# Designing a minibinder against a Lactococcus bacteriocin immunity protein

One isoleucine, on a helix of a bacteriocin immunity protein from Lactococcus, had three side chains of a 79-residue minibinder gathered around it, while a fourth hydrogen-bonded to its backbone.

Target sequence: MKKQNQKQFETELLEKINYLLSIDITPKESDALLLAKKQLETSTYLPRVISDLKMTLTPLAIKQTLTKEVSDFYRFINKSNSGNKNLGGGLISSWGPMF

Starting binder: SDEMRAEIFRVILRDINEDNRDFFQRLLIMIRKVIREEGIRLSERTLRLVARAYEKLKTPDNAYLDRTYHRFMHDARNQ

Structure prediction before any mutation:
């Protein structure tokens, strides 16, 4: 119960993902967001959801092929540190590689 | 642009530590593929960010991380 901020972030994350899926985005962007949506809806460990998103979207960011709205979302997940139940925390080590 | 890429690396590498070493390794493998396929040469400013992250993570007994890092640095400089 003391993780209310994480539940709020997960709700906001899911809302942003649903919005992006409702607009015109590339198939690769759509695939990444659909996976994240499913992961959130099935209560996947949040740092894994964020790590998977970063792993898929970073190549697109480097190639400069992100849709504008997805680029804004990418910046949001990188800056918020909300998957910062700290990737450095024991949560990642107990799961091993998340990638 | 180089400035944009440096910012991407700065942000994504900011929280790298021993607990997410495998994420760093997978990230380098993935980005190495992209820079080779697209012919992207990374600036020394960007590579210093990667080097700093590697220095936090390297241990004497992790040859796989070392190989991954050195292959990445070589390819990133030589596109």
């Amino acid at each position: 119960m003391k993780k209310q901020n994480q539940k709020q972030f997960e709700t906001e994350l899911l809302e942003k993902i649903n919005y992006l899926l409702s607009i015109d985005i590339t198939p690769k962007e759509s695939d990444a967001l659909l996976l994240a949506k499913k992961q959130l809806e099935t209560s996947t460990y949040l740092p894994r959801v964020i790590s998977d998103l970063k792993m898929t979207l970073t190549p697109l960011a480097i190639k400069q092929t992100l849709t504008k709205e997805v680029s804004d979302f990418y910046r949001f997940i990188n800056k918020s540190n909300s998957g910062n139940k700290n990737l450095g925390g024991g949560l990642i080590s107990s799961w091993g590689p998340m990638f | 642009s180089d400035e944009m890429r440096a910012e991407i690396f700065r942000v994504i590498l900011r929280d790298i530590n021993e607990d997410n070493r495998d994420f760093f390794q997978r990230l380098l493998i993935m980005i190495r593929k992209v820079i080779r396929e697209e012919g992207i040469r990374l600036s020394e400013r960007t590579l210093r960010l990667v080097a700093r992250a590697y220095e936090k993570l390297k241990t004497p007994d992790n040859a796989y991380l070392d190989r991954t890092y050195h292959r990445f640095m070589h390819d990133a400089r030589n596109q």

That residue was the target's Ile62. The binder's first helix ran past it toward target Asn78, while the second covered the stretch from target Ser51 to Lys63. In each round, a script made replacements in the best design so far, called the template. All structures and binding effects here were computed, and none was measured in a laboratory.

Round 1. I8V, F9Y and D19E were predicted to weaken binding greatly. The shorter Val8 kept target Ile62 but lost Ala61, and Tyr9 gave up the phenylalanine's contact with Ile62. The binder shifted, and its loop no longer grazed target Ile92. Thinner nonpolar cover around Ile62 may explain the loss.

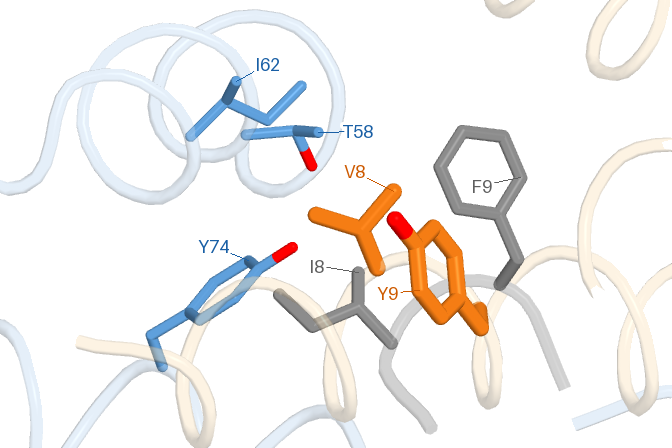
I8V and F9Y near target Thr58, Ile62 and Tyr74, with the old binder laid onto the new pose, old side chains gray, new ones orange and target residues blue. Here and below, any dashes link polar atoms that lie close in one sampled model; the text goes by what most predictions agree on, which may be fewer bonds.

Round 2. R14Y and D22E left predicted binding about the same. Arg14 had hydrogen-bonded to the backbone of target Asn78, whereas Tyr14 only brushed Lys85 in a shifted pose. Glu22 lost the aspartate's contact with target Phe99. Neither old contact appeared essential, and the template stayed.

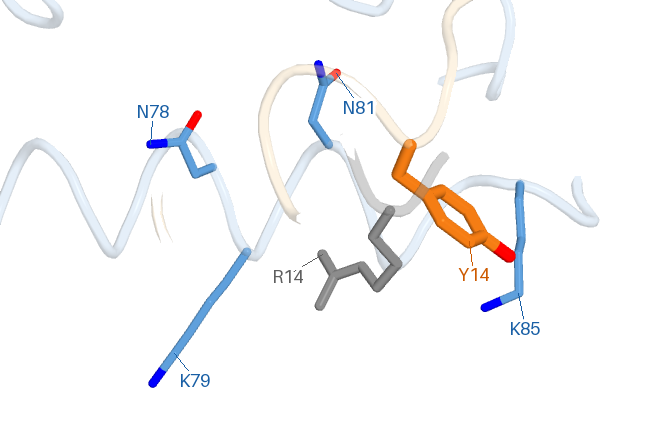
R14Y with target Asn78, Lys79, Asn81 and Lys85.

Round 3. With D19W and D22F, the design was predicted to bind much more weakly. Asp19 had grazed target Ile92, and the bulky tryptophan merely skimmed it and a few neighbours. Phe22 lost target Phe99. Both rings probably remained exposed to water, which suits aspartate better.

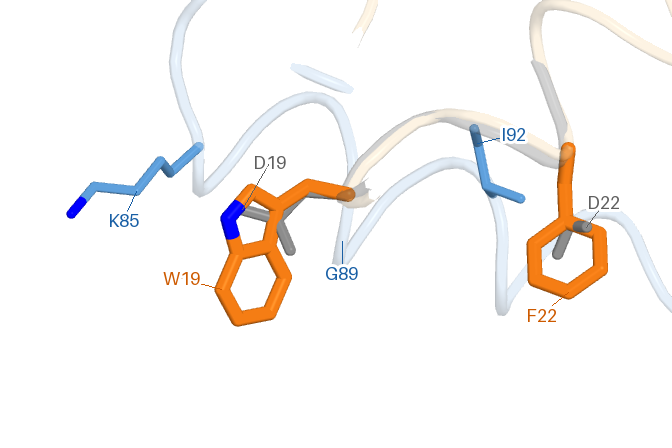
D19W and D22F near target Lys85, Gly89 and Ile92, with the old binder laid onto the new pose.

Round 4. D19Y, F23I and R26F were predicted to weaken binding sharply. In the template's second helix, Phe23 lay against target Ser51, Lys54 and Met55, and Arg26 also leaned on Met55. The variant could not be placed reliably, so disruption of that patch is only a plausible explanation.

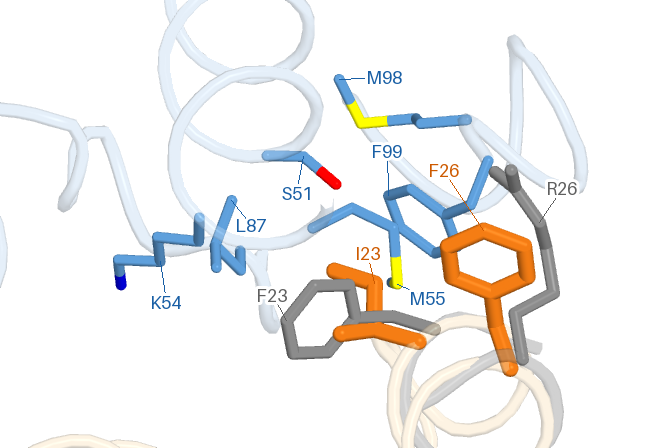
F23I and R26F laid onto the earlier pose, near target Ser51, Lys54, Met55 and Phe99.

Round 5. The variant carrying I12D, N17Q and L27Y was predicted to bind far more weakly. Binder Ile12 had rested on target Lys54 and Thr58, and Leu27 on Met55, while Asn17 had no lasting partner. No trustworthy pose emerged. Putting a charge and a larger ring into those packed positions may have been costly.

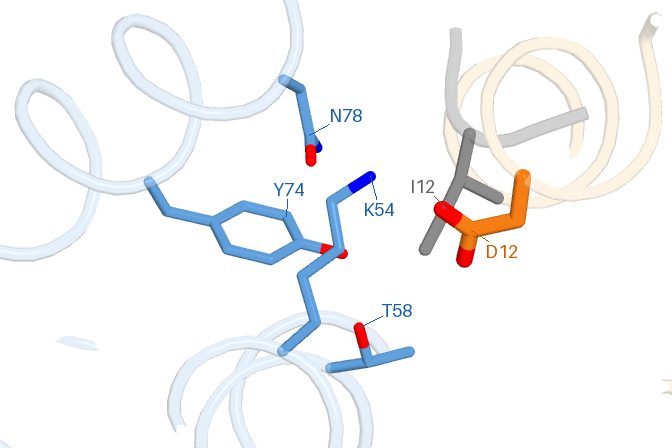
I12D with target Lys54, Thr58, Tyr74 and Asn78.

Round 6. V11P and I40M were predicted to weaken binding. Pro11 still met target Asn78, and Met40 sat more fully against Ile62 than the isoleucine had. However, the binder moved and its Arg5 lost the hydrogen bond to Ile62. Proline lacks a backbone amide hydrogen and may have distorted the first helix.

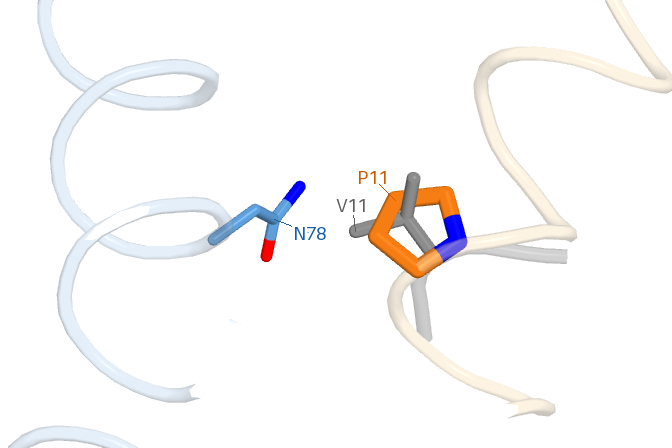
V11P beside target Asn78.

Round 7. V11S, R14Q and T46I were predicted to strengthen binding, and all three entered the template. Ser11 stayed against target Asn78, while Gln14 exchanged the arginine's bond to that residue for one to Ser82. Binder Asp15 gained hydrogen bonds to target Asn81 and the Ser82 backbone, and Ile46 stayed off the interface. Neutral polar side chains seemed to suit this polar end of the site.

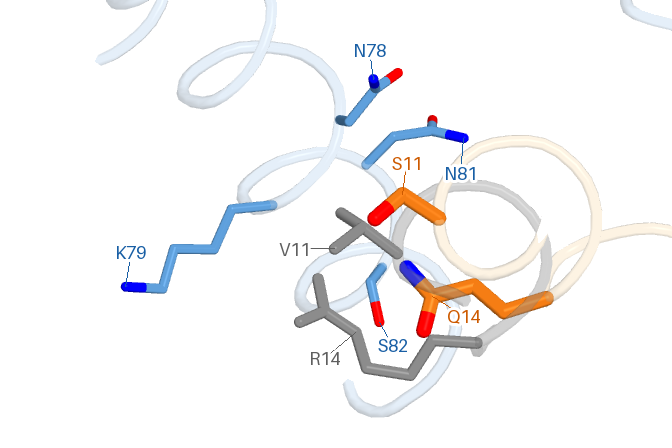
R14Q and V11S with target Asn78, Lys79, Asn81 and Ser82.

Round 8. After F24Y and D75E, predicted binding was essentially unchanged. Neither binder position, in the second and fourth helices respectively, held a steady contact with the target before or after. These conservative replacements were not kept.

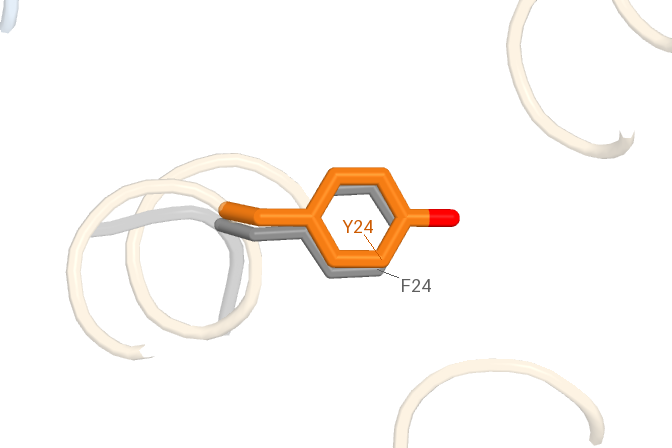
F24Y, with no target residue close enough to draw.

Round 9. E7P, F23L and E38K were predicted to weaken binding severely. Leu23 only grazed target Met55, where the phenylalanine had also reached Ser51, Lys54 and Phe99. Pro7 lost a faint contact with target Arg75, and Lys38 remained against Lys63, now pairing like charges. Lost packing, helix strain and repulsion could each have contributed.

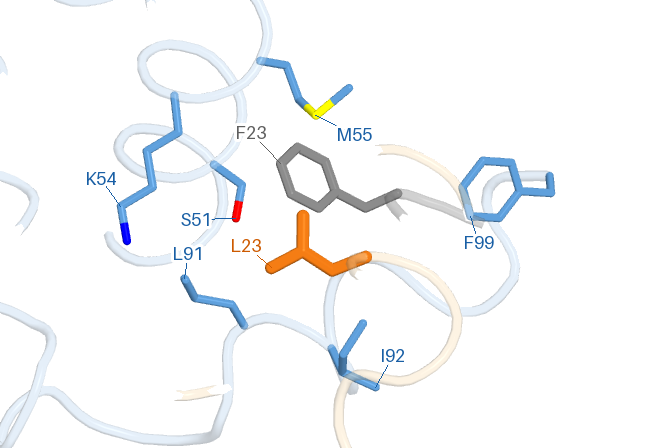
F23L near target Ser51, Lys54, Met55 and Phe99.

Round 10. With S11V, Q14R and I16A, the binder was predicted to bind more weakly. Val11 still touched target Asn78, but binder positions 14 and 15 both lost their hydrogen bonds to Ser82. Undoing part of round 7 thus supported the value of that polar network, although I16A, off the interface, could also have mattered.

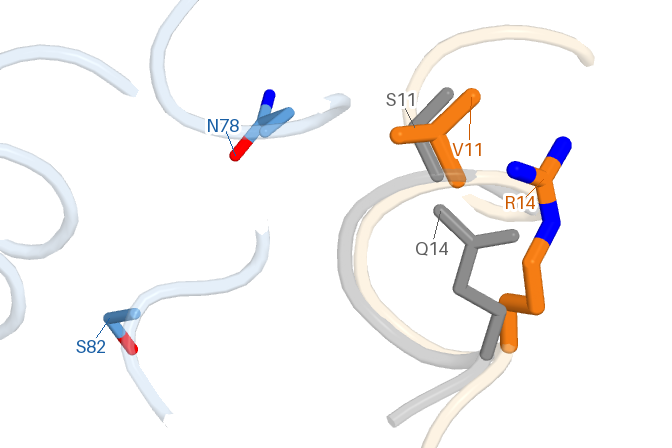
Q14R and S11V beside target Asn78 and Ser82.

Round 11. F9L, Q14S and V34L were predicted to weaken binding substantially. Leu34 added target Ile62 to the valine's contacts with Pro59 and Lys63. Yet Leu9 scarcely reached Ile62, the short Ser14 lost target Ser82, and the binder shifted. The added packing apparently could not offset a loosened first helix.

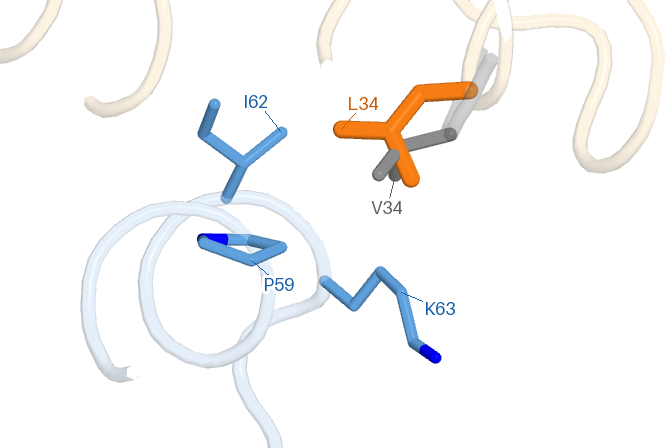
V34L with target Pro59, Ile62 and Lys63.

Round 12. F24Y and A53V made no appreciable difference to predicted binding, and the template stood. Neither position engaged the target in either form. Binder Asp15 lost its hydrogen bond to target Asn81, suggesting that this bond was dispensable.

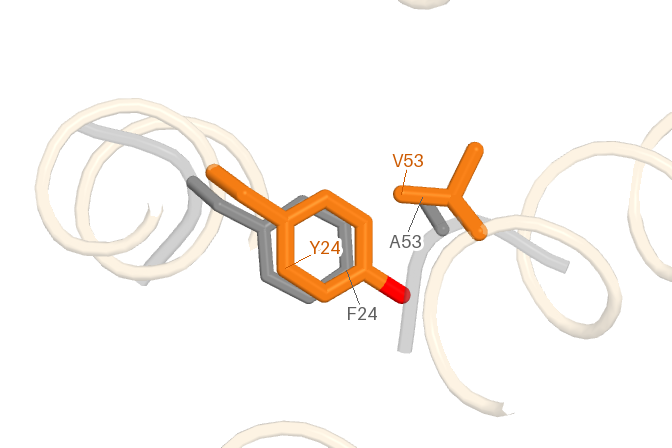
F24Y and A53V, with no target residue near enough to show.

Round 13. The design with S1D, F23L and E38L was predicted to bind much more weakly. Asp1 still brushed target Gln64 and Leu38 still met Lys63, but Leu23 held none of the ring's contacts, and the pose moved. As in round 9, leucine seemed a poor substitute for a broad aromatic face.

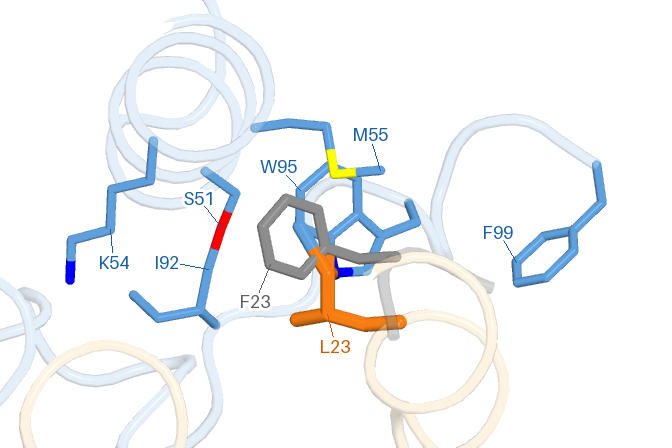
F23L with target Ser51, Lys54, Met55, Trp95 and Phe99.

Round 14. F23Y, R26Q and L27F were predicted to weaken binding greatly. All three original side chains had pressed against target Met55. Now Tyr23 lay on target Trp95, Gln26 only skimmed Met55, and Phe27 just reached Thr58. Uncovering the nonpolar methionine was a likely cost, even with a ring retained at position 23.

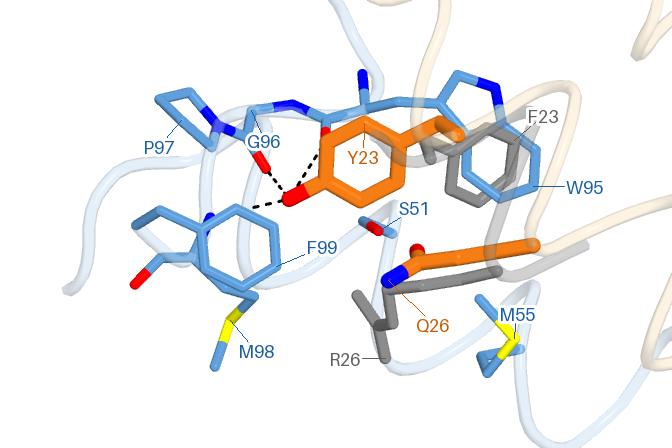
F23Y and R26Q near target Ser51, Met55, Trp95 and Phe99.

Round 15. I8L, D22E and I31L gave a design predicted to bind far more weakly. Leu8 kept the same target partners, Ala61, Ile62 and Tyr74, but Leu31 nearly lost Ile62, and Glu22 traded Phe99 for a glancing contact with Pro97. Leucine branches farther from the backbone than isoleucine, which may have spoiled the fit despite their equal size.

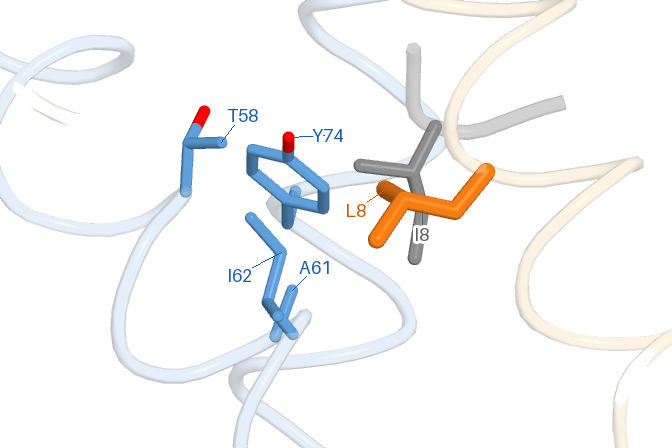
I8L among target Thr58, Ala61, Ile62 and Tyr74.

Round 16. N17Q, M30L and V34W were predicted to weaken binding sharply. Leu30 lost the methionine's reach to target Thr58, Trp34 exchanged Pro59 for Ile62, and position 17 remained unengaged. The large indole may have forced the accompanying shift, in which first-helix contacts fell away even as binder Glu38 gained a salt bridge to target Lys63.

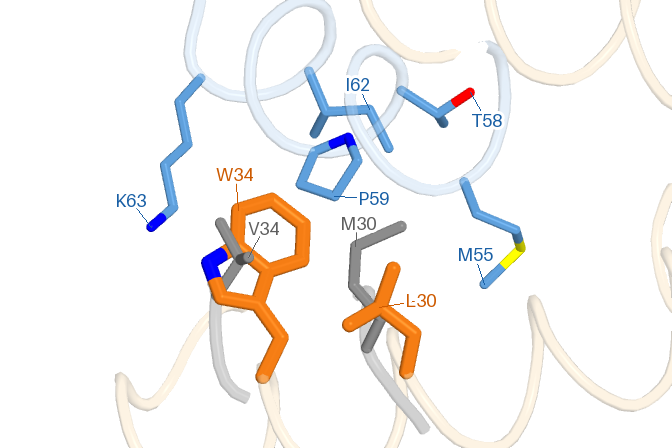
M30L and V34W with target Met55, Thr58, Pro59, Ile62 and Lys63.

Round 17. With R10E, F24Y and E55S, the design was predicted to bind more tightly and became the template. In a shifted pose, Tyr24 hydrogen-bonded to target Lys54, where phenylalanine had made no contact, and binder Met4 reached target Tyr74. F24Y had formed no such bond in rounds 8 and 12. The other two replacements, though off the interface, may therefore have helped, but the contacts do not show how.

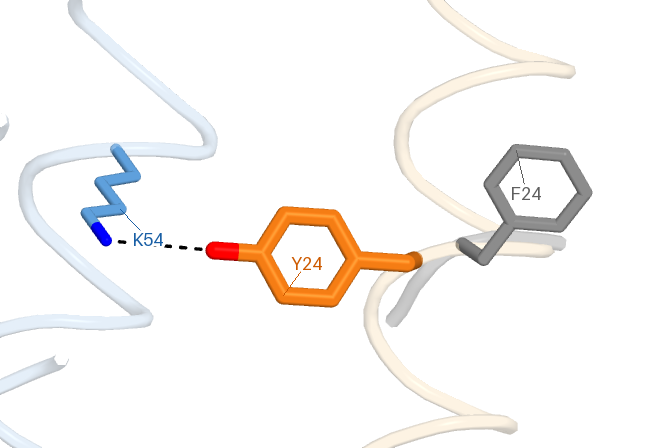
F24Y beside target Lys54.

Round 18. R5L and R32M were predicted to strengthen binding, and both were carried forward. Leu5 stayed against target Ile62 but gave up the arginine's backbone hydrogen bond and its contact with Gln64. Position 32 remained off the interface. Binder Met4 gained target Ala61, and Ser11 bonded to the Asn78 backbone, while binder Ile8 moved from Ala61 and Ile62 to Thr58. A nonpolar neighbour for Ile62 may have let the helix settle better.

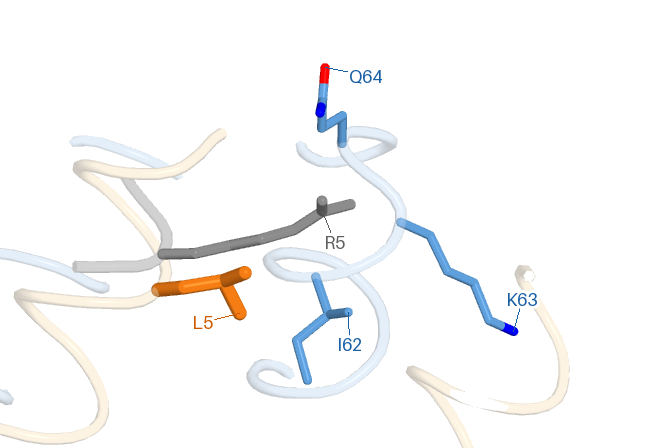
R5L near target Ile62, Lys63 and Gln64.

Round 19. D15E and F23Q were predicted to weaken binding, leaving the template in place. The longer Glu15 bonded to the backbone of target Ser82 but lost the aspartate's salt bridge to Lys54. Gln23 kept only target Ser51, losing Lys54 and Met55. New contacts elsewhere apparently did not compensate.

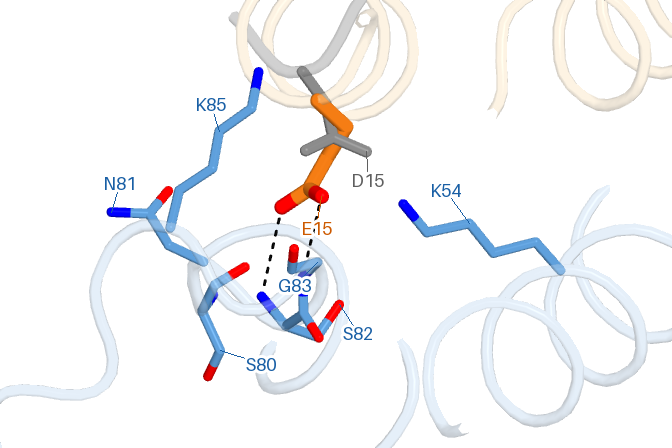
D15E with target Lys54, Asn81 and Ser82.

The best design came from round 18 and was predicted to bind far more tightly than the start, with a confidently modelled interface. It carried R5L, R10E, V11S, R14Q, F24Y, R32M, T46I and E55S.

Final binder: SDEMLAEIFESILQDINEDNRDFYQRLLIMIMKVIREEGIRLSERILRLVARAYSKLKTPDNAYLDRTYHRFMHDARNQ

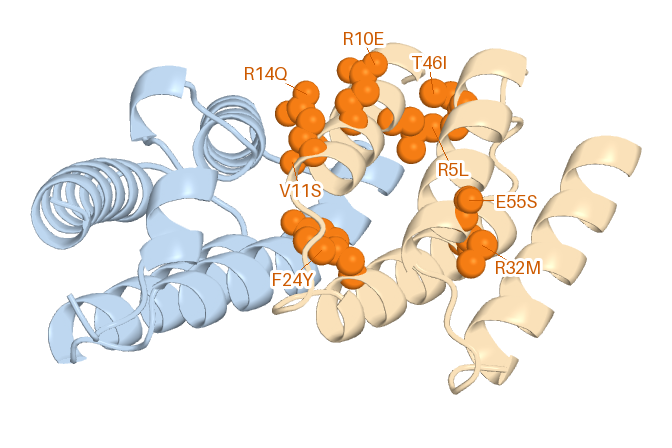
The final complex, with the target pale blue, the binder pale orange and side chains that differ from the start as orange spheres.

The predictions favored a nonpolar centre, with binder Leu5, Ile31 and Val34 around target Ile62, and Ile8, Leu27 and Met30 over target Thr58. Phenylalanine was preferred at binder position 23, against target Ser51, Lys54 and Met55. Every variant that replaced it fared worse, although it never changed alone.

Around that centre, they favored polar side chains of suitable reach: binder Ser11 at target Asn78, Gln14 at Ser82, Asp15 and Tyr24 at Lys54, and Glu7 at Arg75. Because replacements always came in groups, the cautions are inferences too. The predictions favored keeping proline out of the first helix, charge out of position 12 and great bulk out of position 34, and avoiding even similar-looking replacements that pulled the binder away from target Met55 or Ile62.